# Binder mutations against a nucleotidyltransferase family protein

The target is a nucleotidyltransferase family protein from Pseudomonadota.

Target sequence: MKQQQIKDWISQDVMRMQALNAAQQLGLDDWCLAAGFVRNLVWDRLHNYRHSTPLNDIDVIYFNPQQPDADLDREYEQRLRDLLPLPWSVKNQARMHLKHQHPPYTSSSEAISYWVETETAIGVRLNEYQQLELIAPLGVDALFDFSITLNPKCGKPEMLLARAAEKKWTEIWQDLHIKM

Starting minibinder sequence: GIDILATAQALLDARGNKAMKHRVLRRVLELGKGATAEELKALEDLLKDYRDDFFDPFLDEVIEELKRMRLAQ

Folding the sequences together gives this model.
């Protein structure tokens, strides 16, 4: 099953499991590690890379409309760096609709459902029993298609093209193709 | 008041063009001079969230000046 395959790959990745355990310690509402944290790993495994490619960012998202202060996110980033020195990015999704000019979100899952690529709209968290839970509002099928797929809820093909070029996705993962 | 949506759209439209982004940031400072503390905090948070898309020392300077304006109230 594709969801179980993703969880198995995450559980076998030492750095990703360390990051998940560190992020869990923050106790944030509706949190997950998102975007390239999951997407890049799937692409690595589909390309049969022996080692996972490095992550430029570890994207922590959460949803707390009661405490929307951006300075809290900076404090959370520092706490995470003290626990584990990774390139943490923490973003309360309760503010992100303003930056992206979307209707207000009601959850982290809804927030990521608007992201530029279908394959980017995915996250993972640990529950209290140390079990991995995927957050995949657009499903996981596209991740296995060797595609960089425009999310119709975003609908900005120029942004997809700019992001893919800047991040060098088709150079790193040569079998990927853009699907719009 | 300040139209935070118009400010956000101006930053989005200026992506990739440094001179245009600096013009928008100077406009944000001018608007901030007449803003309430709540409006200044909203602008600070918007610019802090945009920082991950646009790394530029002038952006950080504008954020700090908005903070100084807010704390001076």
């Amino acid at each position: 099953m594709k969801q179980q395959q993703i969880k198995d790959w995450i559980s076998q990745d030492v750095m990703r499991m360390q990051a998940l355990n560190a992020a869990q310690q923050l106790g944030l509402d509706d949190w997950c590690l998102a975007a390239g944290f999951v997407r890049n790993l799937v692409w690595d495994r589909l390309h049969n890379y022996r080692h996972s490619t490095p992550l430029n960012d570890i994207d922590v998202i959460y949803f707390n409309p009661q405490q929307p202060d951006a300075d809290l996110d900076r404090e959370y980033e520092q706490r995470l760096r003290d626990l584990l020195p990774l390139p943490w990015s923490v973003k309360n999704q309760a503010r992100m609709h303003l930056k992206h000019q979307h209707p207000p979100y009601t959850s982290s899952s809804e927030a990521i459902s608007y992201w530029v690529e279908t394959e980017t709209a995915i996250g993972v968290r640990l529950n209290e029993y140390q079990q991995l839970e995927l957050i995949a509002p657009l499903g996981v099928d596209a991740l296995f298609d060797f595609s960089i797929t425009l999310n119709p809820k975003c609908g900005k093909p120029e942004m997809l093209l700019a992001r893919a070029a800047e991040k060098k996705w088709t150079e790193i993962w040569q079998d990927l193709h853009i699907k719009m | 008041g300040i139209d935070i949506l118009a400010t956000a759209q101006a930053l989005l439209d200026a992506r990739g063009n440094k001179a245009m982004k600096h013009r928008v940031l100077r406009r944000v400072l001018e608007l901030g001079k007449g803003a309430t503390a709540e409006e200044l905090k909203a602008l600070e948070d918007l610019l802090k969230d945009y920082r991950d898309d646009f790394f530029d020392p002038f952006l950080d300077e504008v954020i700090e000046e908005l903070k100084r304006m807010r704390l001076a109230q």

All structures and binding effects described here are predicted by computation, and none has been measured in a laboratory.

## 1. K48F

The mutation K48F, in the binder's third helix, is predicted to improve binding greatly over the starting design. Lys48 forms a salt bridge with target Asp71. Phe48 instead lies against target Ala70, Asp73, Arg74, Glu77 and Lys91, with a backbone hydrogen bond to Lys91. Charged residues have nonpolar stretches, and these probably make a good bed for an aromatic ring.

The binder also shifts, gaining a salt bridge from its Lys21 to target Glu166 and losing one from its Lys41 to target Asp69, so the effect may not be purely local. This mutant becomes the template, the design on which further mutations are made and against which they are judged.

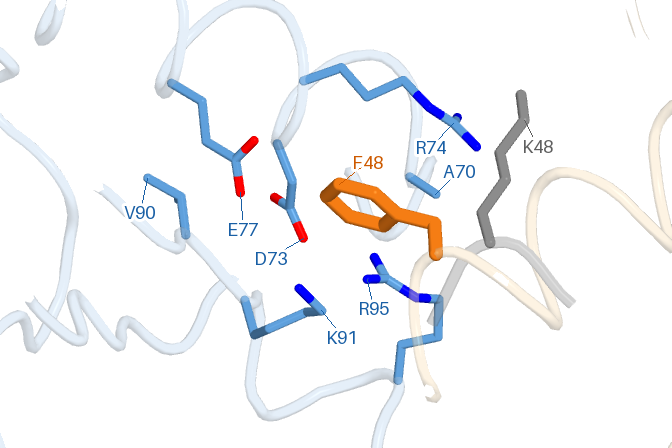
K48F, with the old side chain in gray, the new one in orange, and target residues including Ala70, Asp73, Arg74, Glu77 and Lys91 in blue. Only one of the repeated predictions is pictured each time, with dashes for its possible hydrogen bonds; some don't hold up in repeat predictions, and the text doesn't count them.

## 2. R15Y

With R15Y, in a binder loop, the design is less likely to bind, by the model. Arg15 has no stable partner in the template, and Tyr15 only grazes target Glu158. So small a change in contacts does not explain the loss. The template keeps Arg15.

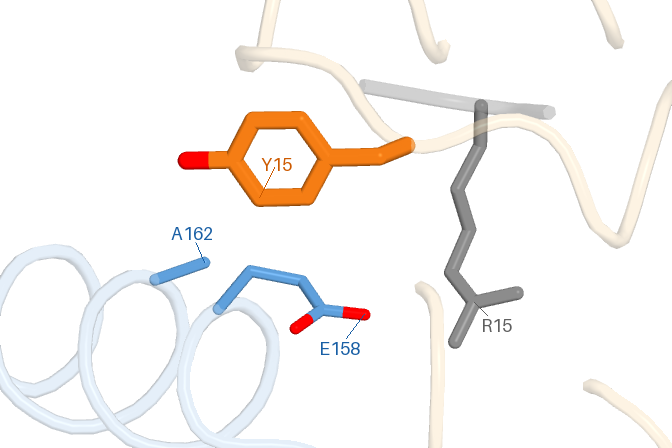
R15Y near target Glu158 and Ala162, with the old binder superimposed on the new pose.

## 3. K41D

Reversing a charge in the third helix with K41D is predicted to impair binding severely. Binder Lys41 pairs with target Asp71, although it also lies near the positive Arg74. The mutant cannot be placed reliably on the target, so its contacts are unknown. A plausible reading is that aspartate turns the attraction to Asp71 into repulsion. Lys41 stays.

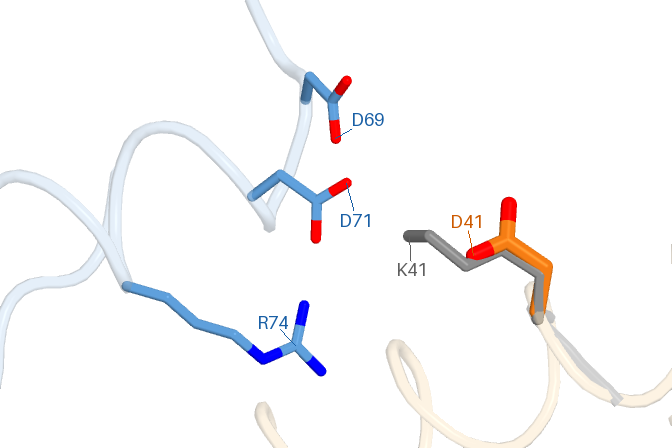
K41D near target Asp69, Asp71 and Arg74, with the mutant superimposed on the template's pose.

## 4. R51H

R51H, also in the third helix, leaves predicted binding about the same. Binder Arg51 makes a salt bridge with target Glu77 but sits close to the like charge of target Lys91, whereas His51 makes no lasting contact. Losing an attraction and a repulsion together may roughly cancel out, though contacts elsewhere rearrange too. The mutation is not carried forward.

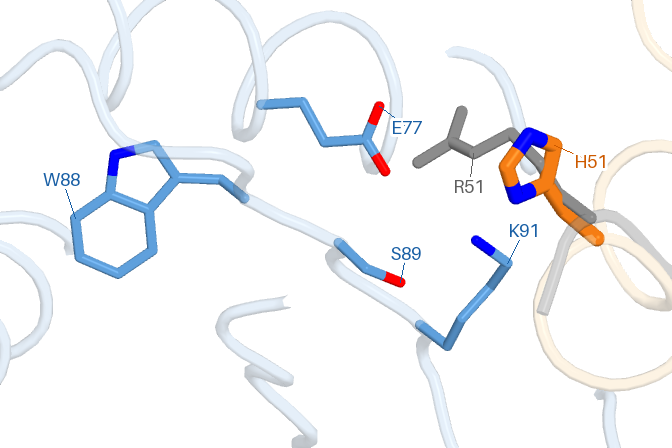
R51H beside target Glu77, Trp88, Ser89 and Lys91.

## 5. L12N

In the first helix, L12N makes the design more likely to bind, by the model. Binder Leu12 has no consistent contact in the template, while Asn12 hydrogen bonds to the backbone of target Lys99. The short amide appears to supply a polar link that leucine cannot make.

The binder moves as well: its Leu5 now meets target Leu98 and forms a backbone hydrogen bond with Gln101, while its Arg15 approaches the like charge of target Lys99. This mutant is the new template.

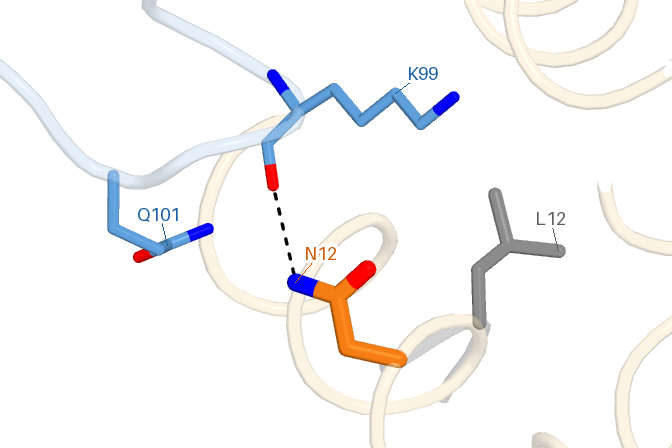
L12N beside target Lys99 and Gln101, with the old binder superimposed on the new pose.

## 6. N12E, E38A and D49N

Together, N12E, E38A and D49N are predicted to impair binding greatly. In the template, binder Asn12 bonds to the backbone of target Lys99, and Glu38, in the third helix, has no regular partner. Binder Asp49, further along that helix, forms a salt bridge with target Arg95, rests on Met96 and makes a backbone hydrogen bond to Lys99.

No trustworthy pose emerges for the mutant. Disturbing the bond at position 12 or removing the charge at 49 could each be costly, but their effects cannot be separated here. All three mutations are dropped.

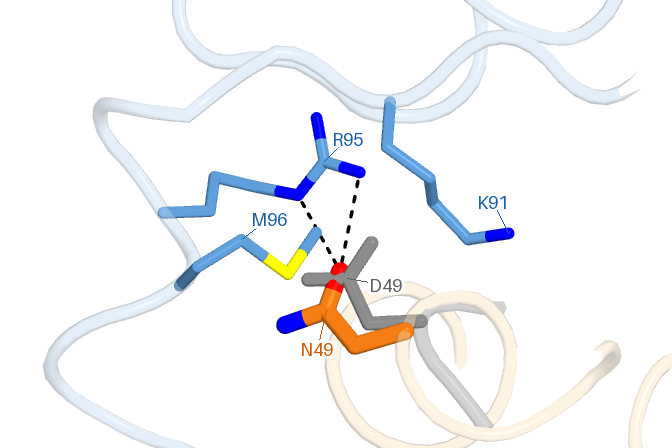
D49N with target Lys91, Arg95 and Met96.

## 7. N12Q

Lengthening the amide with N12Q is predicted to impair binding. Binder Gln12 leans on target Met159 and no longer makes the hydrogen bond to the Lys99 backbone. Binder Leu5 also loses its backbone bond to target Gln101, and new contacts along the first helix apparently fail to compensate. Since the functional group is unchanged, reach seems to matter here. The template retains Asn12.

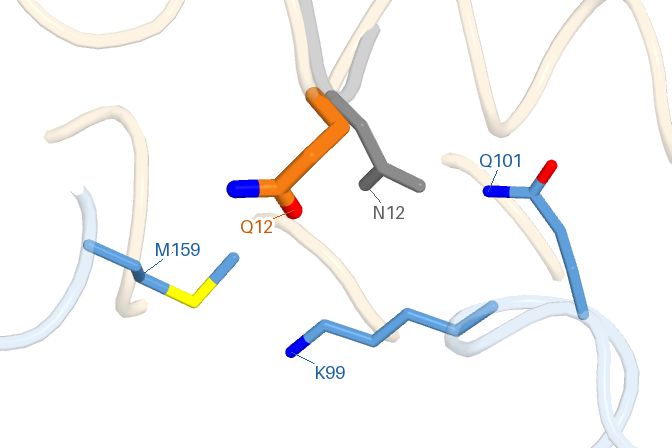
N12Q among target Lys99, Gln101 and Met159.

## 8. F55K

The loop mutant F55K is more likely to bind, by the model. Binder Phe55 does not engage the target steadily, but Lys55 forms a salt bridge with Asp57 in a target loop. No other contacts change, so the new charge pair is the likely cause. Lys55 joins the template.

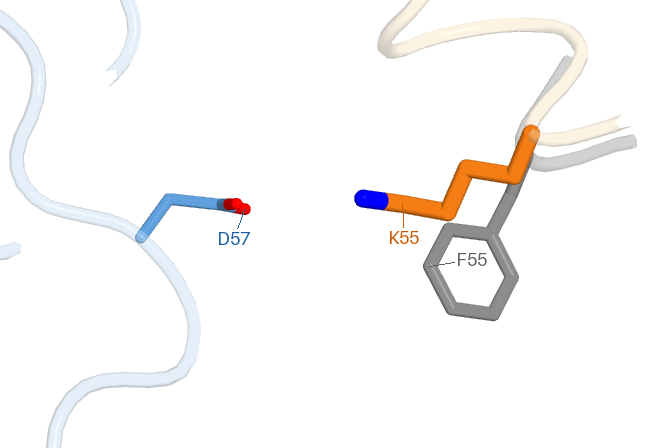
F55K next to target Asp57.

## 9. D3S

Predicted binding is essentially unchanged by D3S, in the loop at the binder's N terminus. Neither Asp3 nor Ser3 has a persistent contact with the target, which fits the lack of effect. The template remains as it is.

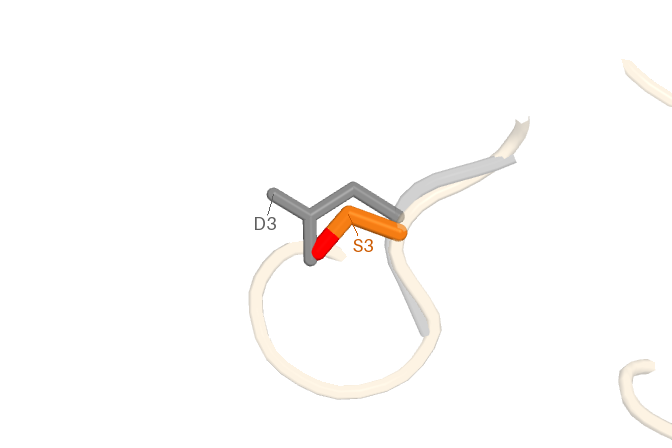
D3S, with no target residue near enough to be drawn.

## 10. F48W, D53Y and E64Q

A mutant carrying F48W, D53Y and E64Q is less likely to bind, by the model. Binder Phe48 covers target Ala70, Asp73, Arg74 and Lys91. The larger Trp48 keeps Ala70 and Arg74 but exchanges the others for Glu77. In the same helix, Tyr53 merely rests against target Lys99, where Asp53 makes a salt bridge, although binder Asp52 picks up that pairing. In the fourth helix, Gln64 loses the faint contact of Glu64 with target Arg74.

Either the ring's altered fit or the rearranged charge pair could be responsible, and none of the mutations is kept.

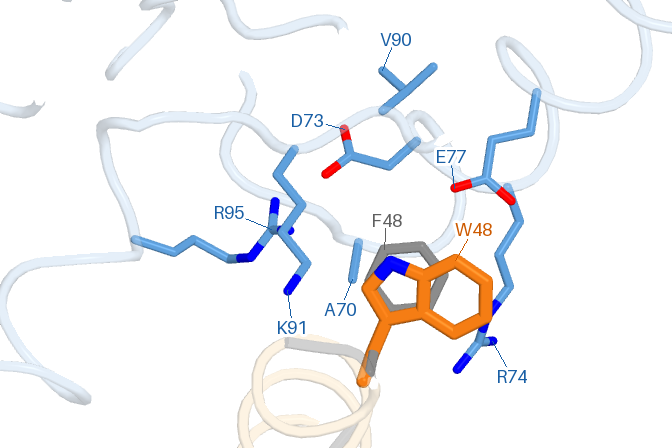
F48W against target residues including Ala70, Asp73, Arg74, Glu77 and Lys91.

## 11. A8T

A8T, in the first helix, is predicted to impair binding sharply. Binder Ala8 lightly brushes target Leu98, Lys99 and Gln101. Thr8 presses on Lys99, but binder Leu5 loses its contact with target Leu98. The branched side chain may crowd a close approach, and threonine also suits a helix less well than alanine does. Ala8 is retained.

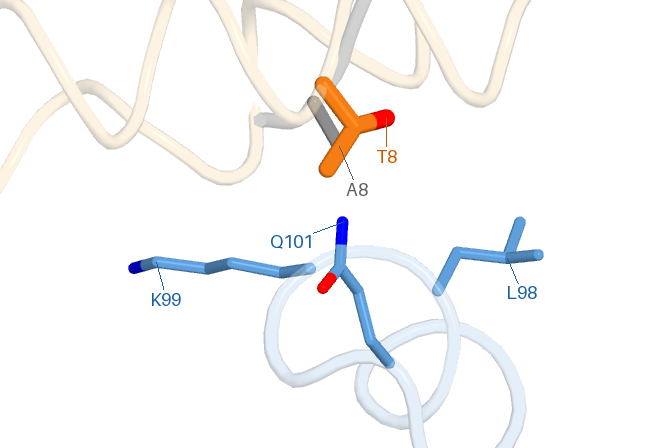
A8T facing target Leu98, Lys99 and Gln101.

## 12. L5P, L31E and D49E

Combining L5P, L31E and D49E makes the design far less likely to bind, by the model. In the first helix, binder Pro5 keeps the backbone bond to target Gln101 but lacks leucine's contact with Leu98. Position 31, in the second helix, has no steady partner before or after. Glu49 reproduces the contacts of Asp49, including the salt bridge to target Arg95, yet neighboring Phe48 loses touch with target Lys91.

The longer acid may displace that ring, or Glu31 may unsettle the binder's fold, but the contacts do not decide the matter. The template is unchanged.

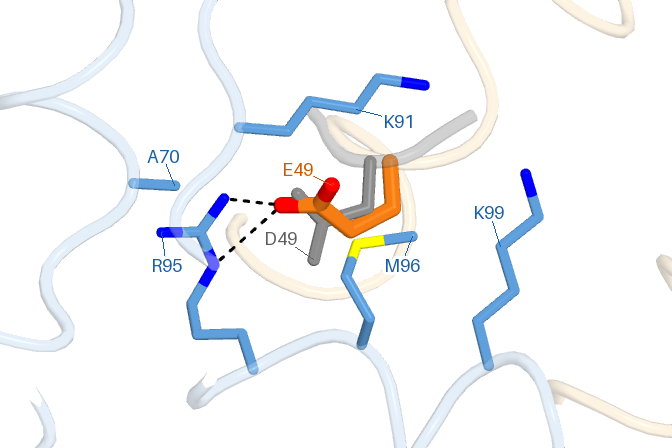
D49E with target Ala70, Lys91, Arg95, Met96 and Lys99.

## 13. L5P, R15Y and L43A

The combination of L5P, R15Y and L43A is predicted to improve binding. Binder Arg15 sits near the like charge of target Lys99, whereas Tyr15 settles against Ala162 and Arg163 on a target helix. Pro5 again keeps the bond to target Gln101 and gives up Leu98, and position 43, in the third helix, makes no stable contact either way. Binder Ala8 and Leu46 close in on target Lys99, while binder Asp45 loses a hydrogen bond to the backbone of target Ala70.

Trading repulsion for packing is a tempting explanation, but R15Y alone is unfavorable on the earlier template of mutant 2, so no single mutation can take the credit. All three enter the template.

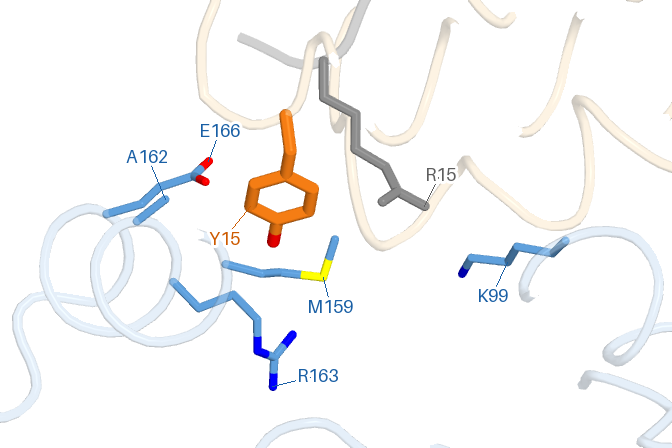
R15Y among target Lys99, Met159, Ala162, Arg163 and Glu166.

## 14. A42Q, D49A and Y50F

With A42Q, D49A and Y50F, all in the third helix, the design is much less likely to bind, by the model. Binder position 42 has no settled contact in either form, and Phe50 lies on target Lys99 as Tyr50 does. Ala49 still touches target Met96 and keeps the backbone bond to Lys99, but cannot pair with Arg95. That missing salt bridge is the leading suspect, although this mutant does not isolate it. The mutations are set aside.

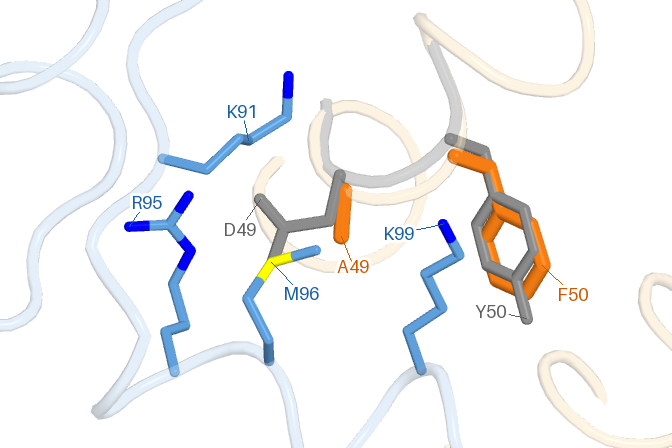
D49A and Y50F beside target Lys91, Arg95, Met96 and Lys99.

## 15. F48L

F48L is predicted to impair binding greatly. Binder Leu48 still reaches target Ala70 and Arg74 but loses the ring's contacts with Asp73 and Lys91. The salt bridge from binder Arg51 to target Glu77 also disappears. Hydrophobicity alone seems insufficient here, and the broad, flat face of phenylalanine probably matters. Phe48 stays in the template.

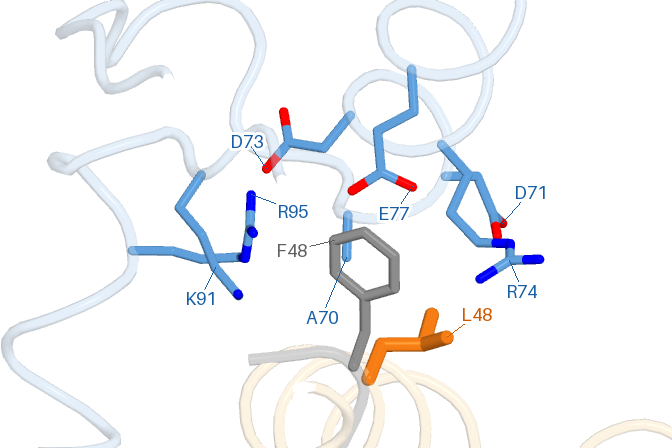
F48L against target residues including Ala70, Asp73, Arg74, Glu77 and Lys91.

## 16. D49L

By the model, the single mutant D49L is far less likely to bind. Binder Leu49 nestles against target Arg95, Met96 and Lys99 and keeps the backbone hydrogen bond, but the salt bridge to Arg95 is gone. Binder Ala8 and Leu46 also come away from target Lys99, and Phe48 from target Lys91. The short, charged aspartate appears well worth its proximity to the target's negative Asp73, and the template keeps it.

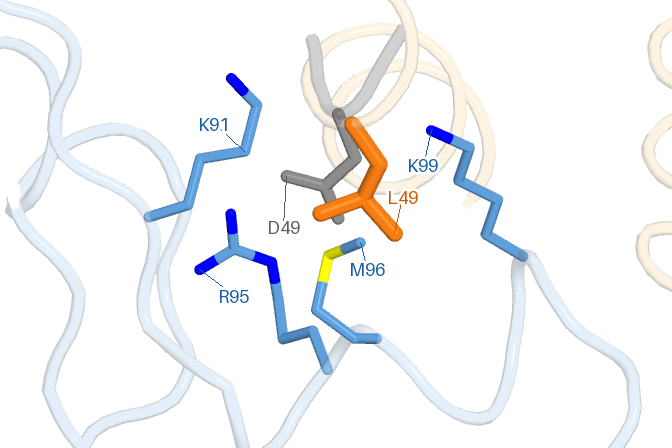
D49L with target Lys91, Arg95, Met96 and Lys99.

## What the target wants from a binder

The best design overall is mutant 13, which carries L5P, N at position 12 from L12N, R15Y, L43A, K48F and F55K. By the model it is far more likely to bind than the starting design, and its interface is predicted with confidence.

Final sequence: GIDIPATAQALNDAYGNKAMKHRVLRRVLELGKGATAEELKAAEDLLFDYRDDFKDPFLDEVIEELKRMRLAQ

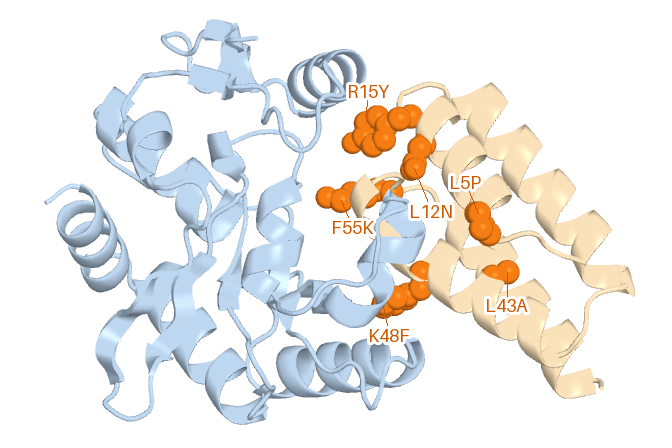
The whole final complex, with the target in pale blue, the binder in pale orange, and side chains that differ from the start as orange spheres.

The predictions favor an interface centered on the binder's third helix, with phenylalanine at 48 spanning target Ala70, Asp73, Arg74 and Lys91, and aspartate at 49 pairing with target Arg95. Complementary charges surround this center. Binder Lys41 meets target Asp69 and Asp71, and binder Lys55 meets target Asp57, while binder Asp52 and Asp53 pair with target Lys91 and Lys99, respectively. The salt bridge from binder Arg51 appears dispensable.

Target Lys99 also gathers binder Leu46 and Tyr50 and, from the first helix, Ala8 and Asn12. Here the predictions favor a small side chain at 8 and a short amide at 12. Binder Tyr15 extends the interface to target Ala162 and Arg163, but is favored only in the company of other mutations.

The predictions argue against an acid at binder position 41, lysine or leucine at 48, leucine at 49, threonine at 8, and leucine or glutamine at 12. Tryptophan at 48 and asparagine, glutamate or alanine at 49 are also doubtful choices, although each appears only alongside other changes.